# Designing a minibinder against ribosomal protein L21

A phenylalanine sat on a strand of the target, offering its aromatic ring to a binder amid aliphatic and polar neighbours. The target was 50S ribosomal protein L21 from the Microgenomates group, and its partner was a helical minibinder of 94 residues. All structures and outcomes here were computed predictions, untested by experiment.

Target sequence: MKYAAVIIKSKQYLISEGDEILVQGEGFDPKATDVIFASNDGKVIIGTPKLDNVSVKFSVVDEKFKGDKVTVIKYKAKSRYRKKLGIRPVFTKLKVDNISLK

Starting binder: DIIEQIKSMAKEFKEELKKGVSKTYLITLILAAIILLAEYAKRKGGKAGEILLKKENMKEIFELLQEMSEEELRDLGELLIKVMEKIVEKEKNQ

Folding the sequences together gives this model.
């Protein structure tokens, strides 16, 4: 089973082939993707900090995917503080077509 | 060989912790260690290793790691390094 960890627009994603991910903002630049980790059947390769011999191919599913109104809530905190913000962020939906490990 | 990968991972992880790596890189090292340890457990005939290596479980682990503080992640990293070192020593003495 192939996994890769990638950084897109300063966020990290753990992906495998066939996954769909939401990247914040409109549009996607494949050149701005760093692969920092890859795994294939328990064989692990870690970048220092990035890998040049691993590539991930994406397809743009929706260049301007509008999310539902997002309420920003602190996750998993025991804090009872909860602040509601009504924001409709724009995402680019990507499909992971292929993870190539050389 | 899985034992050699675990040995290399423990050494690299140890060195990177001394450098004060970013939270992002620390999460990556922890994931890699978990994958190697799960693969080792699977090869020893453990069903827990097979379960842990499932796509959905690895993604759940990744999400949990994202919510942990850097201090918690460093503590987990040190624990994983110790586990990996114990496995290497055990296999060396067989």
């Amino acid at each position: 089973m192939k996994y890769a960890a990638v950084i897109i627009k300063s966020k990290q994603y753990l992906i495998s082939e066939g996954d769909e991910i939401l990247v914040q903002g409109e549009g996607f630049d494949p050149k701005a993707t760093d692969v920092i980790f890859a795994s294939n059947d328990g064989k692990v390769i870690i970048g220092t900090p990035k890998l040049d011999n691993v590539s991930v191919k994406f397809s743009v599913v929706d260049e301007k995917f509008k999310g539902d109104k997002v309420t920003v809530i602190k996750y998993k905190a025991k804090s009872r503080y909860r602040k509601k913000l009504g924001i409709r962020p724009v995402f680019t939906k990507l499909k992971v077509d292929n993870i190539s490990l050389k | 060989d899985i034992i050699e990968q675990i040995k290399s991972m423990a050494k690299e992880f140890k060195e990177e912790l001394k450098k004060g790596v970013s939270k992002t890189y620390l999460i990556t090292l922890i994931l890699a260690a978990i994958i190697l340890l799960a693969e080792y457990a699977k090869r020893k005939g453990g069903k827990a290793g097979e379960i842990l290596l499932k796509k959905e479980n690895m993604k759940e682990i990744f999400e949990l790691l994202q919510e942990m503080s850097e201090e918690e992640l460093r503590d987990l990293g040190e624990l994983l390094i110790k586990v990996m070192e114990k496995i290497v020593e055990k296999e060396k003495n067989q």

That phenylalanine was target F37. Binder helix 2 lay across it and target I36, V44 and I46, while helix 1 met target K43 and I46, and helix 4 reached target Y3, Q12 to L14, and D19. Each step altered the current lead, the best design up to that point, and was compared with it.

## Step 1: T28R, L29E, F62A and E67N

For this binder, T28R, L29E, F62A and E67N were predicted to hinder binding severely, and none was kept. The variant could not be placed reliably on the target. Previously, binder T28 had rested on target I36 and F37, binder L29 on target I46, and binder F62 on target Q12, Y13 and L14. Bringing charges to nonpolar contacts while removing a ring was the likely problem.

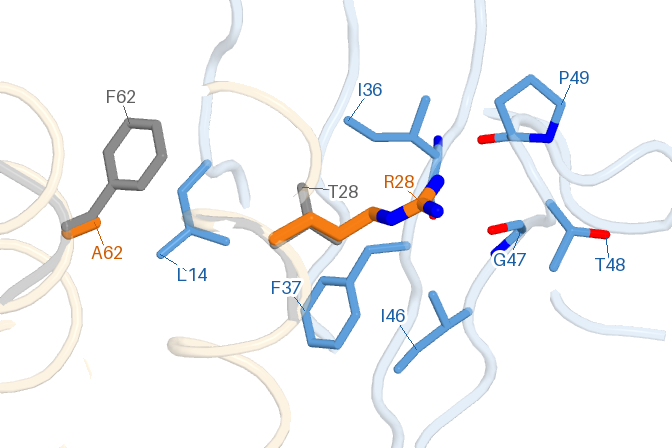
T28R and F62A, laid onto the earlier pose near target L14, I36 and F37, with old side chains gray, new ones orange and target residues blue. These views use one predicted model apiece and draw its polar contacts as dashes; the discussion ignores those that don't recur across predictions.

## Step 2: E12A, Y25R, R43K and L64V

In the model, E12A, Y25R, R43K and L64V left the binder no better or worse at binding, so the current lead stood. Binder R25 gave up the tyrosine's packing on target I46 but still hydrogen-bonded to the backbone of target G47. The other positions had made little or no contact.

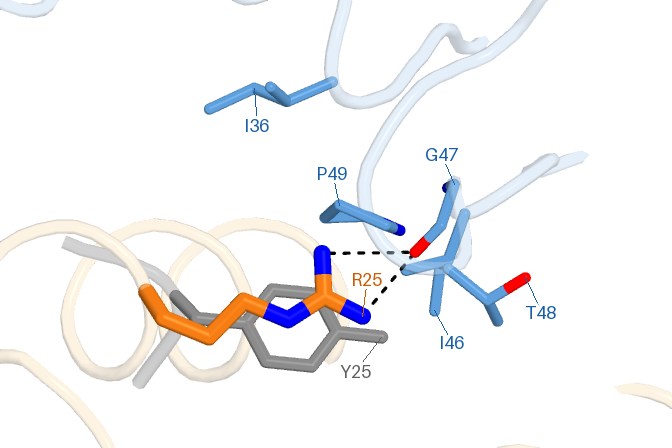
Y25R beside target I46, G47 and P49.

## Step 3: K55I and F62Y

With K55I and F62Y, the complex was expected to be about as stable as before, and the pair was dropped. Binder I55 lay against target Y3 and S16, forfeiting the lysine's salt bridge to target D19. Binder Y62 stayed on target L14 and added a hydrogen bond to target Q12. Gains and losses may have cancelled.

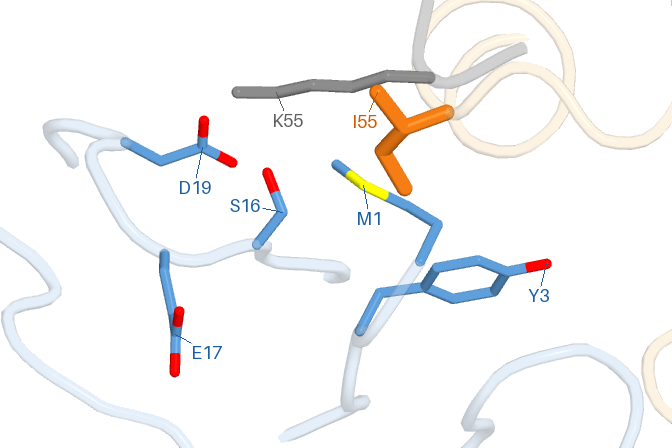
K55I near target Y3, S16 and D19.

## Step 4: R43L and K54A

Against the current lead, the variant with R43L and K54A tied on predicted affinity and was not adopted. Binder R43 had only grazed target D41, and binder loop position 54 brushed target Y3 as either lysine or alanine. Apparently little was at stake at these margins.

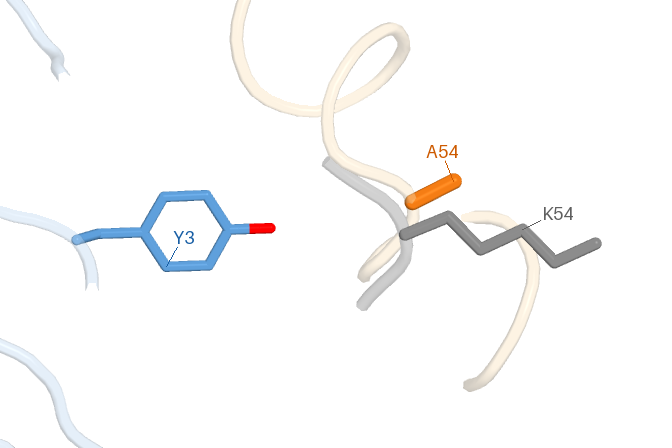
K54A beside target Y3.

## Step 5: L36V and F62Y

L36V and F62Y were computed to be binding-neutral, leaving the current lead in place. The shorter binder V36 still reached target V44. Binder Y62 preserved the ring's packing on target Q12, Y13 and L14, and its added hydrogen bond to Q12 brought no evident net gain.

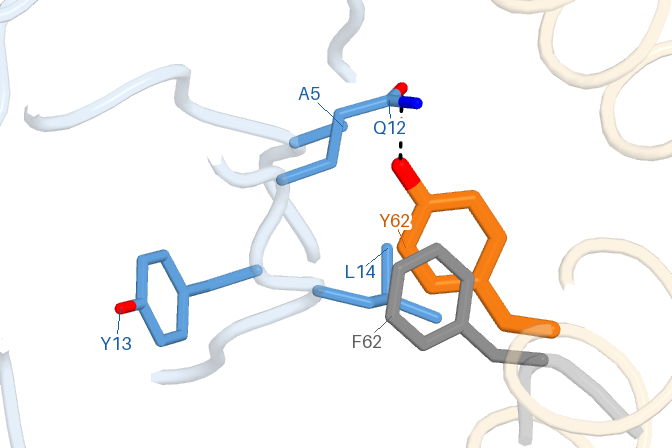
F62Y with target A5, Q12, Y13 and L14.

## Step 6: L29Y and A32G

In the model, L29Y and A32G appeared to make the binder better at binding, and both entered the current lead. Binder Y29 kept the contact with target I46. Roughly a turn along helix 2, binder A32 had rested on target F37 and I46, whereas glycine only skimmed target F37 and V44.

Meanwhile, binder Y25 settled against target I36 and P49, moving its hydrogen bond from the backbone of target G47 to that of P49. Pairing a larger residue with a smaller one may have let the helix seat differently.

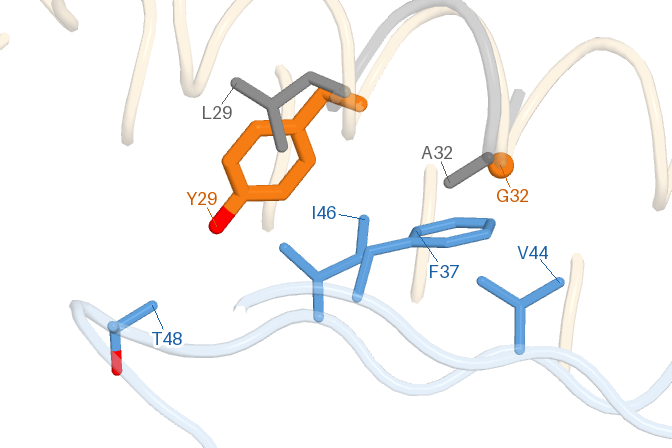
A32G and L29Y facing target F37, V44 and I46.

## Step 7: Q5E, Y29K, E39A and K55R

Given Q5E, Y29K, E39A and K55R, the complex was predicted to be far less stable, and the set was discarded. No trustworthy pose emerged, so the new contacts were unknown. Replacing binder Y29 with a charge beside target I46 was a plausible cause, although the other changes also struck residues touching target K43, G42 and D19.

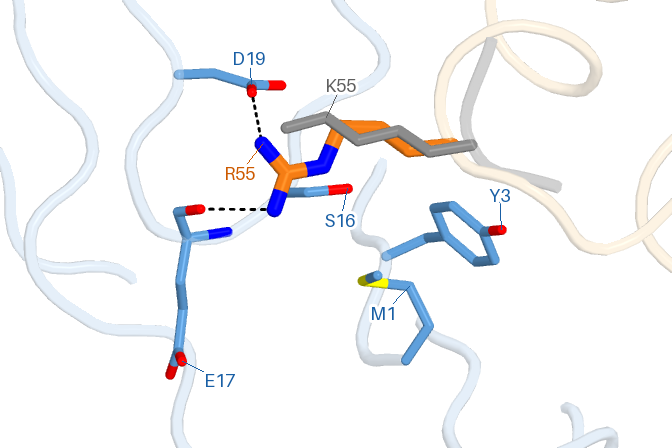
K55R near target M1, Y3 and D19.

## Step 8: I35Y and F62L

The variant with I35Y and F62L lost heavily to the current lead on predicted affinity. Binder I35 had touched target F37 and V44; tyrosine left F37, reached target Y3 and hydrogen-bonded to target S39. Binder L62 no longer met target L14, and binder K59 lost its salt bridge to target D19. The new contacts seemingly could not repay the lost hydrophobic packing and a looser helix 4.

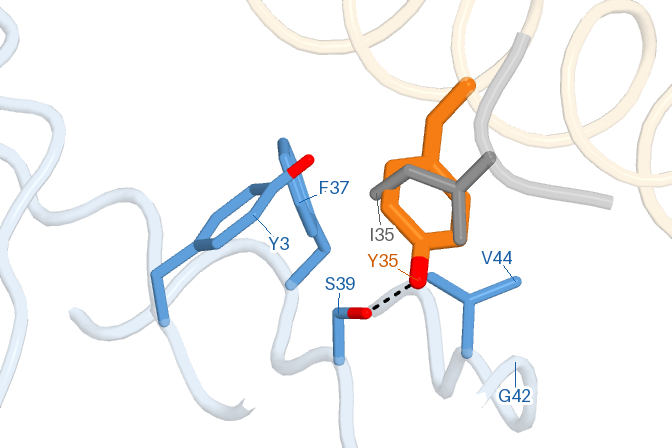
I35Y among target Y3, F37, S39 and V44.

## Step 9: Y25S and K59R

For this binder, Y25S and K59R hindered modelled binding and were rejected. Binder S25 had none of the tyrosine's hold on target I36 and P49, probably for lack of reach. Binder R59 kept the hydrogen bond to the backbone of target L14 but lost the salt bridge to target D19, despite retaining a positive charge.

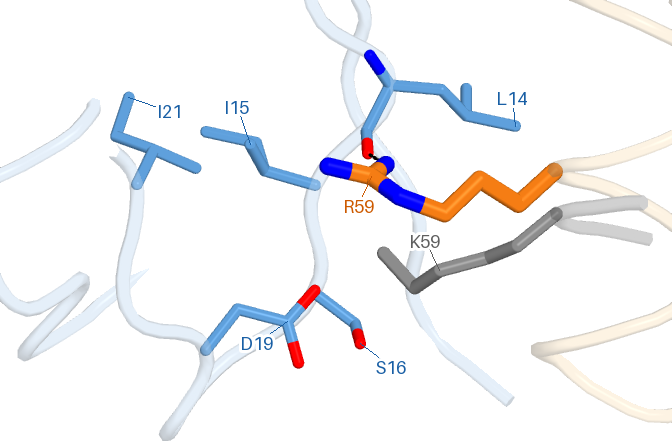
K59R near target L14, S16 and D19.

## Step 10: L31E, E39D, K54R and K55P

In the model, L31E, E39D, K54R and K55P left the binder worse at binding, and the current lead remained. Binder E31 lost target L14 and set a carboxylate against target F37, a poor partner for charge. Binder P55 still touched target M1 but could not form the salt bridge to target D19. Binder D39 and R54 drew back from target G42 and Y3, respectively.

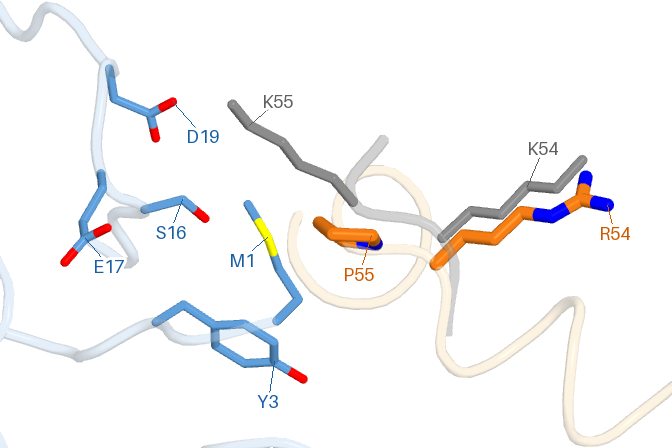
K55P and K54R near target M1, Y3 and D19.

## Step 11: L36F and K59R

Once the binder acquired L36F and K59R, the complex was expected to be less stable, so neither was retained. Binder F36 touched target V44, as leucine had. This time binder R59 kept the salt bridge to target D19 and lost the backbone hydrogen bond to target L14. Arginine's broad, flat end seemed less able than lysine's compact one to serve both partners.

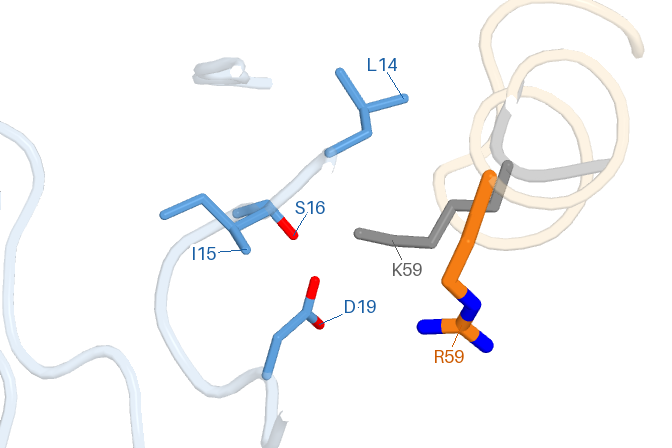
K59R with target L14, I15, S16 and D19.

## Step 12: K59R and F62L

Against the current lead, the variant with K59R and F62L fell far behind on predicted affinity. Its placement was too uncertain for contacts to be read. Both original residues had engaged target L14, binder K59 by a hydrogen bond and binder F62 by packing, so changing them together may have unseated helix 4.

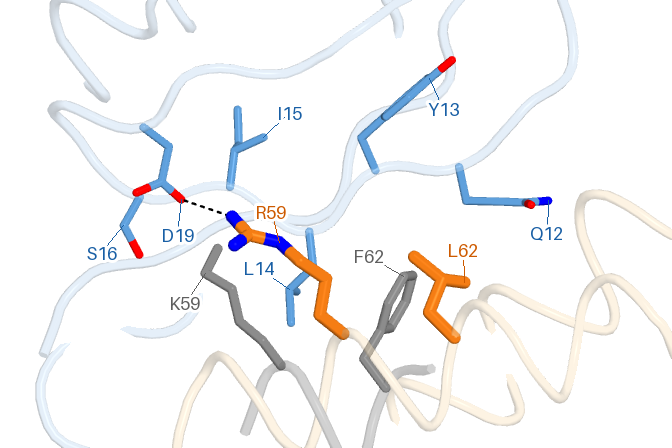
K59R and F62L near target Q12, Y13, L14 and D19.

## Step 13: E16R and I35M

E16R and I35M were predicted to help binding and were carried forward. Binder position 16 had no lasting target contact before or after. Binder M35 traded target V44 for Y3 while staying on target F37, which tyrosine had abandoned in step 8. Flexible methionine plausibly suited the space between those rings, though its effect was not isolated. Binder K59 also gained packing against target L14.

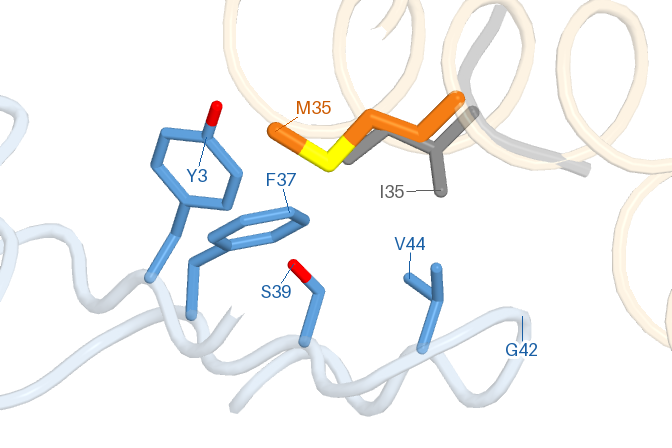
I35M among target Y3, F37 and V44.

## Step 14: M9I and F62R

In the model, M9I and F62R appeared to leave the binder far worse at binding, and both were dropped. No dependable bound arrangement was found. Binder M9 had leaned on target V44 and I46, and binder F62 on target Q12 through L14. Losing that ring was again a suspect, although the branched isoleucine in helix 1 could have contributed.

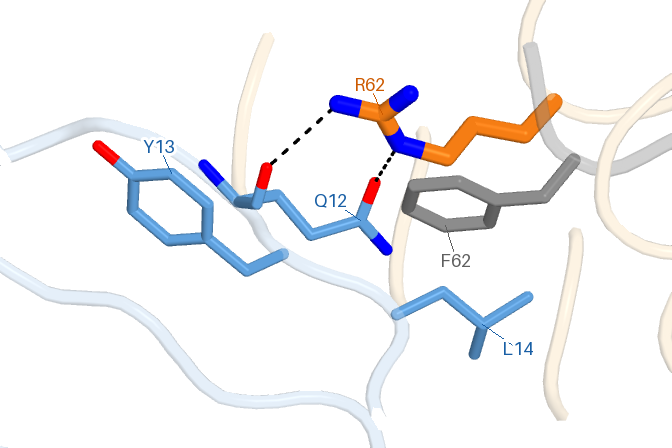
F62R beside target Q12, Y13 and L14.

## Step 15: Q5E, M9L, T24R and D75E

With Q5E, M9L, T24R and D75E, the complex was computed to be more stable, and this variant became the current lead. Binder R24 lay against target I7 and I36, which threonine had scarcely reached; arginine's long stem can supply such nonpolar packing. Binder E5 stayed against target K43, perhaps adding charge attraction. Binder L9 retained only a light touch on target I46, and binder E75 was off the interface. No single change could be credited.

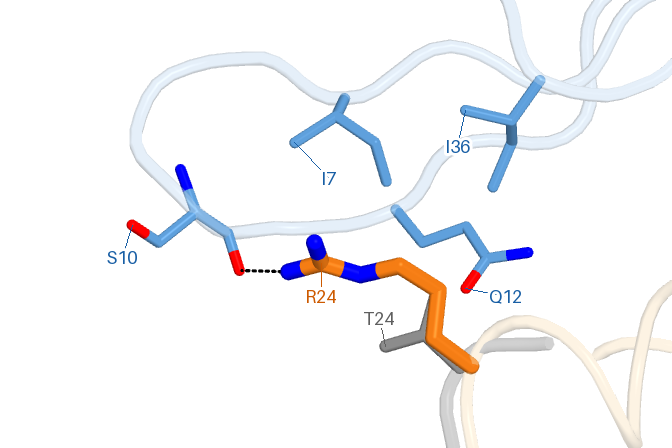
T24R near target I7, Q12 and I36.

## Step 16: Y25L and L31V

The variant with Y25L and L31V lost to the current lead on modelled affinity. Binder L25 surrendered the packing on target I36 and P49 and had no hydroxyl to offer the P49 backbone. Binder V31 held target F37 but fell short of target L14. Being hydrophobic was apparently not enough without the reach.

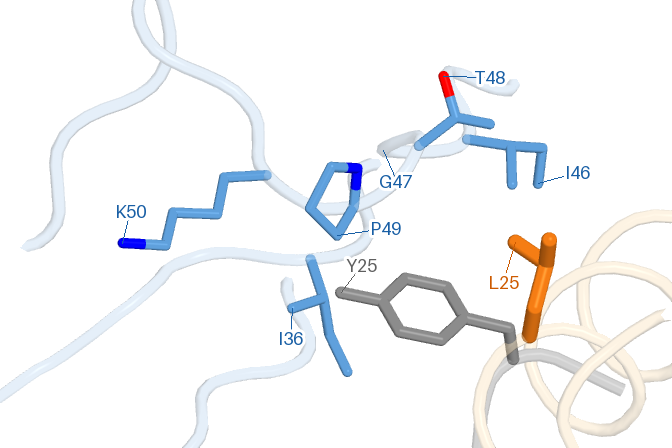
Y25L near target I36, I46 and P49.

## Step 17: R16N, R24L, L31M and E39V

For this binder, R16N, R24L, L31M and E39V were predicted to hinder binding and were set aside. Binder L24 kept target I36 but exchanged target I7 for Q12, and binder M31 lost target L14. Binder V39 still met target G42, while binder N16 shed only faint contacts. The losses at positions 24 and 31 offered the likeliest explanation.

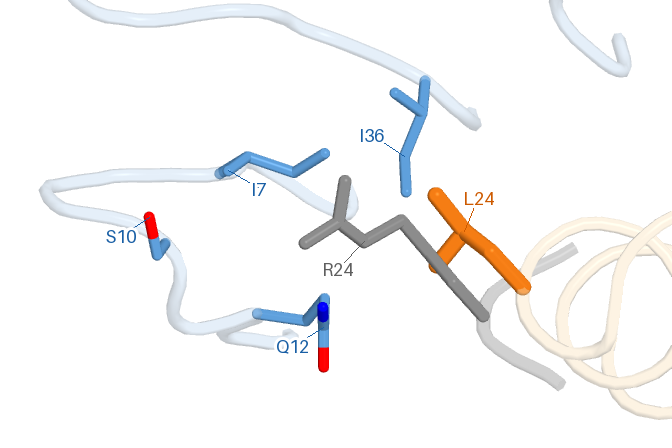
R24L near target I7, Q12 and I36.

## Step 18: R16H, Y25I, E39R and K59Q

In the model, R16H, Y25I, E39R and K59Q made the binder much worse at binding, so the current lead stood. Binder I25 let go of target I36 and P49, and binder Q59 lost the links to target D19 and the L14 backbone. Binder H16 remained peripheral. A new hydrogen bond from binder R39 to the backbone of target G42 evidently did not compensate.

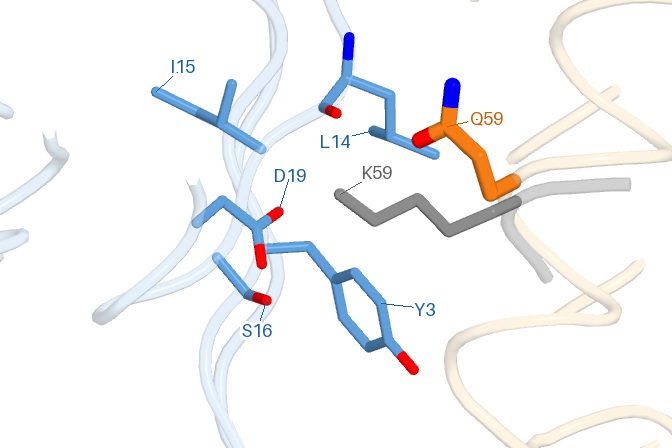
K59Q near target Y3, L14 and D19.

## The final design

The best design came from step 15 and carried Q5E, M9L, E16R, T24R, L29Y, A32G, I35M and D75E. It was predicted to bind far better than the starting binder, with a confidently modelled interface.

Final binder: DIIEEIKSLAKEFKERLKKGVSKRYLITYILGAIMLLAEYAKRKGGKAGEILLKKENMKEIFELLQEMSEEELRELGELLIKVMEKIVEKEKNQ

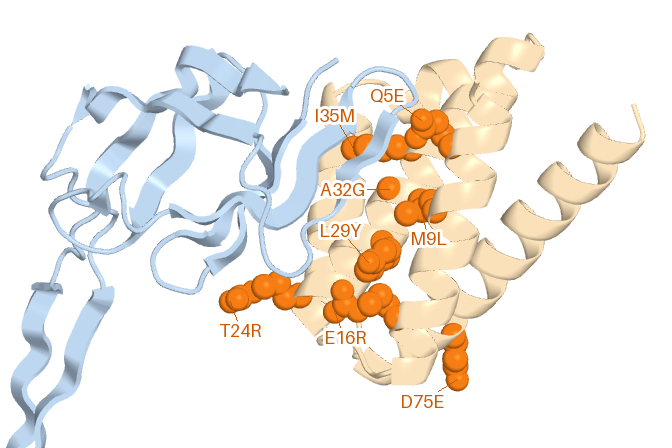
The whole final complex, with the target pale blue, the binder pale orange and side chains that differ from the start as orange spheres.

## What this target wanted from a binder

Because changes always came in groups, preferences at single positions remained inferences. On binder helix 2, the predictions favored close, largely nonpolar cover around target F37: threonine at 28, leucine at 31 reaching target L14, and methionine at 35 reaching target Y3. They also favored a long arginine at binder 24 against target I7 and I36, tyrosine at 25 to pack and hydrogen-bond at target P49, and tyrosine at 29 over target I46, paired with glycine at 32.

On binder helix 4, they favored an aromatic ring at 62 across target Q12 to L14, with tyrosine tolerated in place of phenylalanine. Lysine suited binder 59, where it joined the backbone of target L14 to target D19, whereas the salt bridge from binder K55 seemed more replaceable.

The predictions argued against variants that put charge at binder 29 or 31, removed the ring at 62, placed a small or aliphatic residue at 25, or replaced binder L31 or K59, even with close chemical relatives.